# Side-chain mutations in a minibinder against human C2CD3

This site on human C2 domain-containing protein 3 (C2CD3) poses a problem of mixed chemistry. Nonpolar helix and strand residues lie beside polar strand and loop segments, so a binder must cover a greasy surface without leaving buried polar groups unpaired.

Target sequence: SSGLLDVGLRYRRSPRTAEGVLAARTVSISVQIIRACGLQAAAKALAEREPALQFSATVGVNASVTTHLSFLPQGEQRRTHPVACSFCPEFSHHVEFTCNLVTQHCSGEACFLAELLEFAEVIFAVYHENTKSASDIISIESCKEYLLGVVKVPTKELLIKRSGITGWY

Starting 80-residue minibinder: SEKIFIYIEGMSWEKLKEIAKKVIEEARKLGLYVIINYDPKTGTLIILITGDSPEELEKAVELAKEIAEKYGAKVTVRRE

Modelled complex:
């Protein structure tokens, strides 16, 4: 295990006006990325795999997290800003995905959101963001991200649990 | 958004870590985001600061210079 990520998922139907477009009612899937821990092992593994990195396990990582809802296009993914110098970053970040009750899978099929949530996942990717050395400051690429780990949280429990899903994964 | 790199050198890693902690704290107060790296080959602390406010970015640069100079460190700033 490369570490743990403390997250929360909630499913909430958006209110509509009296003239509401009931056929186009929307749902918010709220995702909280609260914090991570145990990143020391992942950082060490990265340093061994990428020895050219000017990176030390004693410095901590510049952690950021991307969030992707599996049935949405990859371009809909969201990203936290980095938290510097930590193996236990606090993100306290909130992401909201607005979906229609009848939605279109990335394959183009129309289907009910509940059907998608039955087999879907929220995919969290934790990255270390590293900057170039002083000798490379004129490079076009000023920063590069390195994957530390991936966490996938199934969404099917949102169909049942009114309070949502929370915990360490 | 604008990226600013601050290079701090000329002292021990322990002192560079203290500078880094203070710069991170001040940047956070200004609503800015920070990435830290250390180049052991040259003994250089590298601080990348980003944000949406040019005014706050410049404040952070001045604060970082003041902090590093208080410790007696050499400071170089690059803007992208």
């Amino acid at each position: 295990s490369s570490g743990l990520l403390d997250v929360g998922l909630r499913y909430r139907r958006s209110p509509r006006t009296a003239e509401g477009v009931l056929a186009a009612r929307t749902v918010s899937i709220s995702v909280q990325i609260i914090r991570a821990c145990g990143l020391q092992a992942a950082a060490k593994a990265l340093a061994e795999r990428e020895p050219a990195l000017q990176f030390s396990a004693t410095v901590g990582v510049n952690a950021s997290v991307t969030t992707h809802l599996s049935f949405l296009p990859q371009g809909e993914q969201r990203r936290t800003h980095p938290v510097a110098c930590s193996f236990c970053p606090e993100f306290s970040h909130h992401v909201e995905f607005t979906c229609n009750l009848v939605t279109q899978h990335c394959s183009g099929e129309a289907c009910f959101l509940a059907e998608l949530l039955e087999f879907a996942e929220v995919i969290f990717a934790v990255y270390h963001e590293n900057t170039k050395s002083a000798s490379d400051i004129i490079s076009i690429e000023s920063c590069k991200e390195y994957l530390l780990g991936v966490v996938k949280v199934p969404t099917k429990e949102l169909l049942i649990k009114r309070s949502g899903i929370t915990g360490w994964y | 958004s604008e990226k600013i790199f601050i290079y701090i050198e000329g002292m021990s890693w322990e002192k560079l870590k203290e500078i880094a902690k203070k710069v991170i704290e001040e940047a956070r107060k200004l609503g800015l985001y920070v990435i830290i790296n250390y180049d052991p080959k040259t003994g250089t602390l590298i601080i990348l600061i980003t944000g949406d406010s040019p005014e706050e970015l410049e404040k952070a640069v001045e604060l970082a210079k003041e902090i590093a100079e208080k410790y007696g460190a050499k400071v170089t700033v690059r803007r992208e």

All structures and effects described here are computed predictions, not binding measurements. Each step makes one mutation in the working design, the best variant so far, and is compared with it.

## I36K

Binder I36, in strand 2, forms a backbone hydrogen bond to target N62 and rests against target C85. With lysine here, predicted affinity is lower, and isoleucine stays. The variant has no reliably placed complex, but the cost of burying a charge near target C85 is a plausible cause.

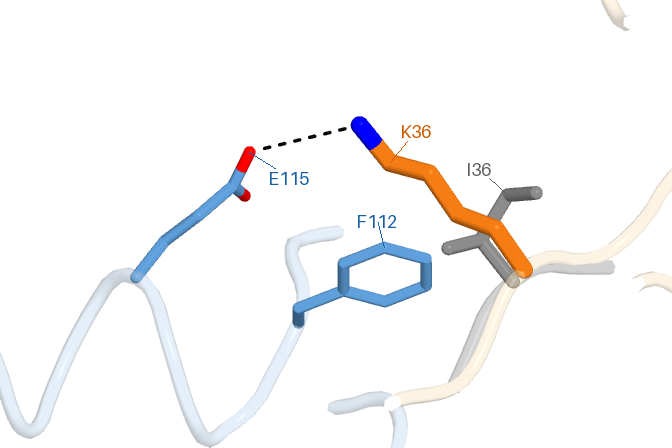
I36K, with the old binder overlaid on the new pose, the old side chain in gray, the new one in orange and target F112 and E115 in blue. The close-ups each come from a single predicted structure, whose polar contacts are dashed; a bond that most other predictions lack is treated as absent in the text.

## Y7I

In strand 1, binder Y7 touches target loop residue A134. The modelled interface deteriorates when isoleucine replaces it, so the mutation is dropped. The binding geometry becomes uncertain; a shorter, branched side chain may fail to reach the loop as the ring does.

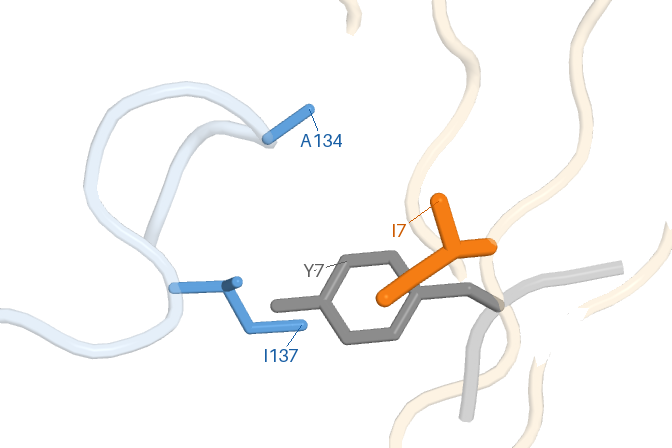
Y7I, shown with target A134 and I137.

## I36V

This step shortens binder I36, the partner of target N62 and C85, by one carbon. Predicted affinity is higher, and I36V enters the working design. Valine keeps both the backbone hydrogen bond and the cysteine contact, while binder N37 gains packing against target N130. A smaller side chain that remains nonpolar may let the strand settle closer.

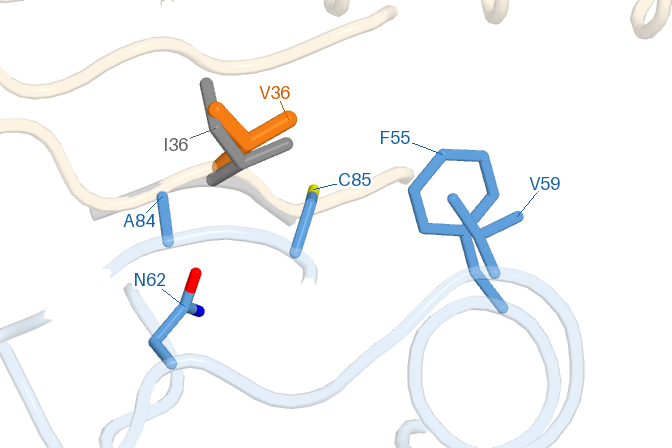
I36V among target F55, V59, N62, A84 and C85.

## I46Y

Tyrosine replaces binder I46, a strand 3 residue lying against target S133. The modelled interface deteriorates sharply, and I46 is retained. No dependable pose emerges, though the ring may be too large for the space beside this target loop.

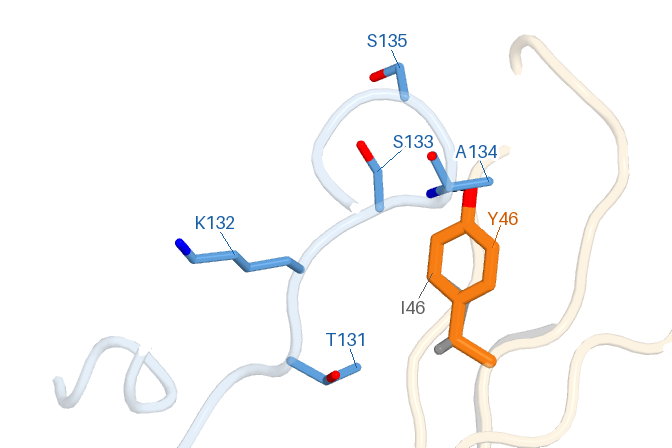
I46Y beside the target segment from T131 to S135.

## N37T

Binder N37, in strand 2, packs against and hydrogen-bonds to target N130 and T131, including the T131 backbone. Threonine gives much higher predicted affinity and is carried forward.

T37 keeps the packing and the bond to the target backbone but gives up the other hydrogen bonds. Binder W13 gains target Q54, binder Y7 loses target A134, and binder I35 and L48 lose target T131. These contacts alone do not explain the gain. Threonine's β-branched shape favors strands and may steady this one in its binding conformation.

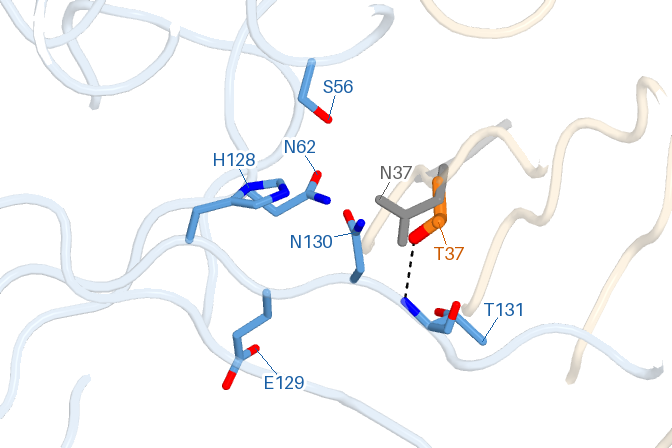
N37T with target S56, N62 and H128 to T131.

## I35F

Binder I35, also in strand 2, sits among target N62, P82 and E129. On mutation to phenylalanine, predicted affinity is far lower, and the working design is unchanged. The model cannot place this variant with confidence. A rigid ring probably fits poorly in a space that suits a compact aliphatic group.

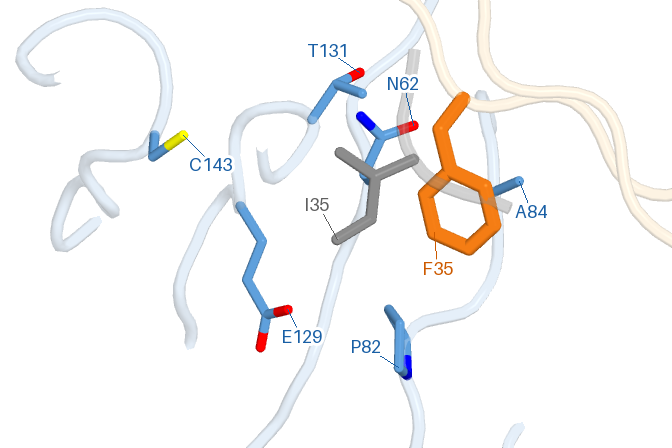
I35F with nearby target residues, including N62, P82 and E129.

## K17V

On helix 1, binder K17 lies against target F55 and V59. Valine leaves predicted affinity about the same and is not adopted. It touches the same pair, suggesting that lysine contributes here through its hydrocarbon stem. Elsewhere, binder W13 trades target Q54 for V59, binder K41 gains a salt bridge to target D136, and binder P40 loses target A52.

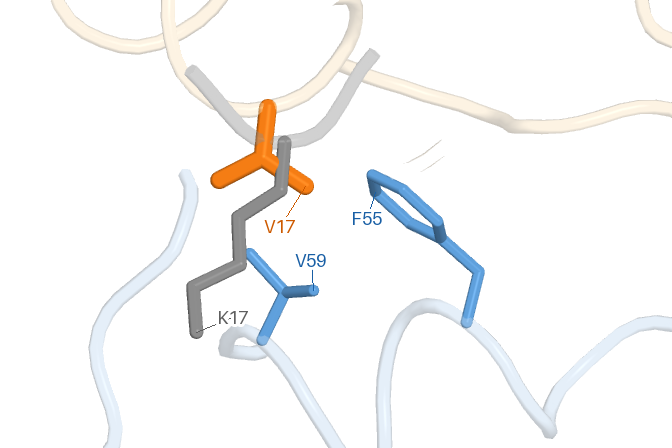
K17V facing target F55 and V59.

## Y38L

Leucine takes the place of binder Y38, a strand 2 residue in contact with target F55. The modelled interface deteriorates greatly, so tyrosine stays.

L38 still touches target F55, but the surroundings shift. Binder Y7, W13 and I35 gain target A134, V59 and T131, respectively, while binder F5, W13 and K17 lose target T131, Q54 and V59. Ring-to-ring packing may seat the binder in a way that leucine cannot reproduce.

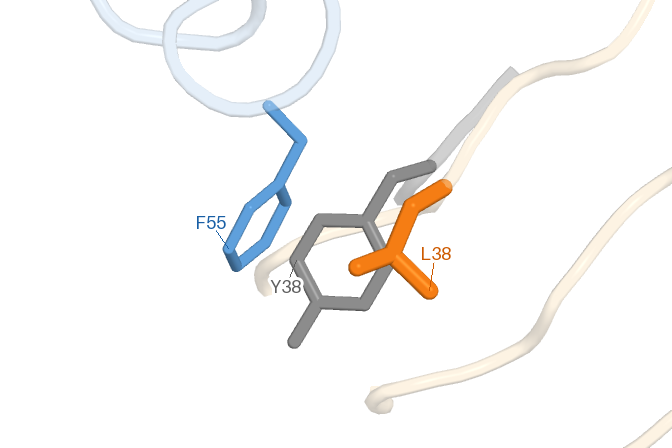
Y38L next to target F55.

## W13R

Binder W13, on helix 1, covers target helix residues Q54, F55 and T58. Predicted affinity is much lower with arginine, which is set aside. The new contacts cannot be assigned reliably. Exchanging a broad indole for a flexible, charged chain likely removes nonpolar cover from the target helix.

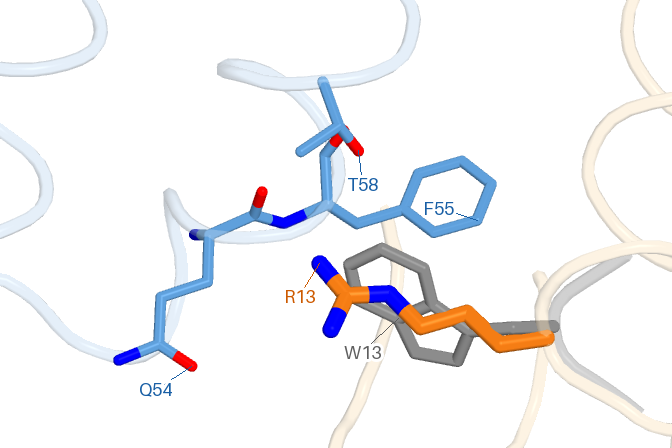
W13R with target Q54, F55 and T58.

## Y33S

This step puts serine at binder Y33, whose ring extends from strand 2 to target H81 and P82. The result is a large deterioration of the modelled interface, and Y33 is kept.

Serine only grazes those two residues, so lost ring packing is the likely cause. Binder K3 and F5 also leave target S142, the former for a salt bridge to target E141 and the latter for target I137. Binder Y7 regains target A134.

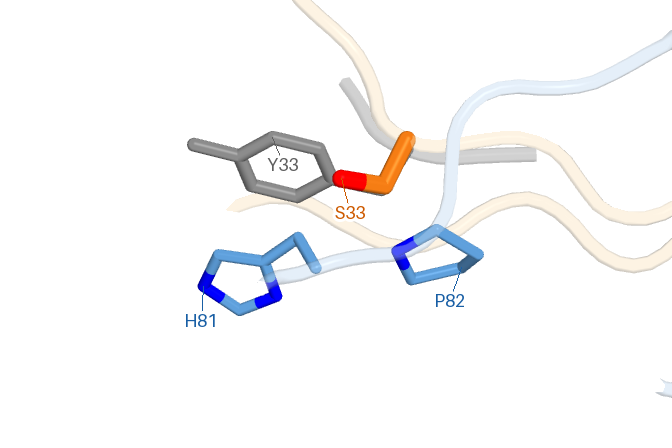
Y33S beside target H81 and P82.

## K17W

Binder K17, still against target F55 and V59, now becomes tryptophan. The modelled interface improves, and K17W joins the working design. The indole keeps both contacts and extends to target C85, although binder W13 loses target Q54 and binder P40 loses target A52. Since valine makes little difference here, the benefit probably comes from added reach and surface more than from removing the charge.

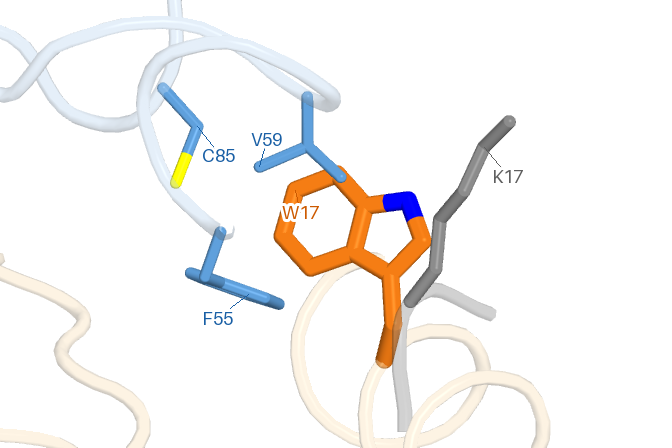
K17W with target F55, V59 and C85.

## I35N

Asparagine, similar in size but polar, replaces binder I35 amid target N62, P82 and E129. Predicted affinity is far lower, and isoleucine remains. No trustworthy bound arrangement is found. Taken with I35F, the result suggests that this position needs both nonpolar character and a compact shape.

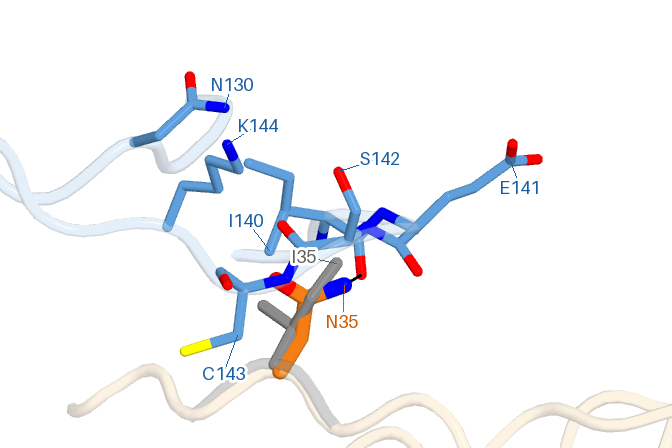
I35N, with the old binder overlaid on the new pose and target N130 and I140 to K144 drawn.

## W13F

Binder W13, which now contacts target F55 and V59, is reduced to phenylalanine. The modelled interface deteriorates, and the working design keeps tryptophan.

F13 holds target F55 but not V59. Binder W17 loses target F55, and binder K3 and F5 lose target S142. In exchange, binder T37 reaches target F55, and binder D39 packs against and hydrogen-bonds to target S133. The smaller ring seems to supply only part of the indole's coverage, consistent with a milder penalty than arginine's.

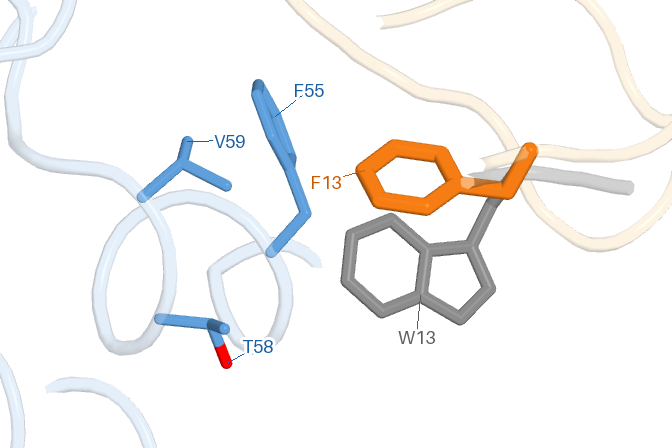
W13F with target F55, T58 and V59.

## L45K

In strand 3, binder L45 meets target F55. Lysine makes predicted affinity much lower and is not retained. The pose is unresolved, but a charge is presumably costly within the nonpolar cluster around that target ring.

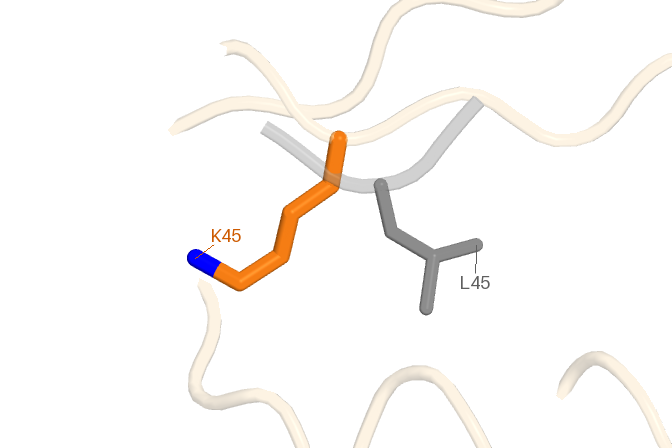
L45K, with the old binder overlaid on the new pose and no target residue near enough to draw.

## K17W/I36V/N37T

The best design overall carries K17W/I36V/N37T. Its interface is confidently modelled, and its predicted affinity is much higher than that of the start.

Final sequence: SEKIFIYIEGMSWEKLWEIAKKVIEEARKLGLYVIVTYDPKTGTLIILITGDSPEELEKAVELAKEIAEKYGAKVTVRRE

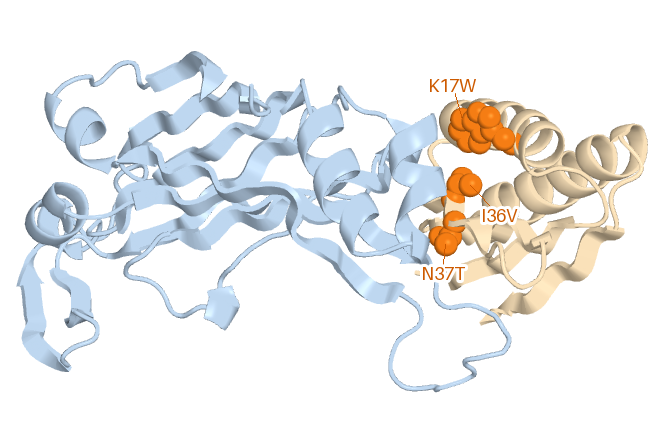
The final complex, with the target in pale blue, the binder in pale orange and the side chains that differ from the start as orange spheres.

The predictions favor a binder whose strand 2 fits closely along the target. That means compact, nonpolar isoleucine at 35, a small valine at 36 whose backbone bonds to target N62, and threonine at 37 bonded to the backbone of target T131. Aromatic rings flank this run, with binder Y33 on target H81 and P82 and binder Y38 on target F55.

Around target F55, V59 and C85, the predictions favor broad nonpolar cover, supplied by tryptophans at binder positions 13 and 17 and by leucine at 45. Toward the target's polar loop, they prefer tyrosine to isoleucine at binder position 7 and the reverse at 46. The binder changes to avoid are positive charge at 13, 36 or 45, a polar amide at 35, bulky rings at 35 or 46, and smaller replacements for the aromatics at 7, 13, 33 and 38.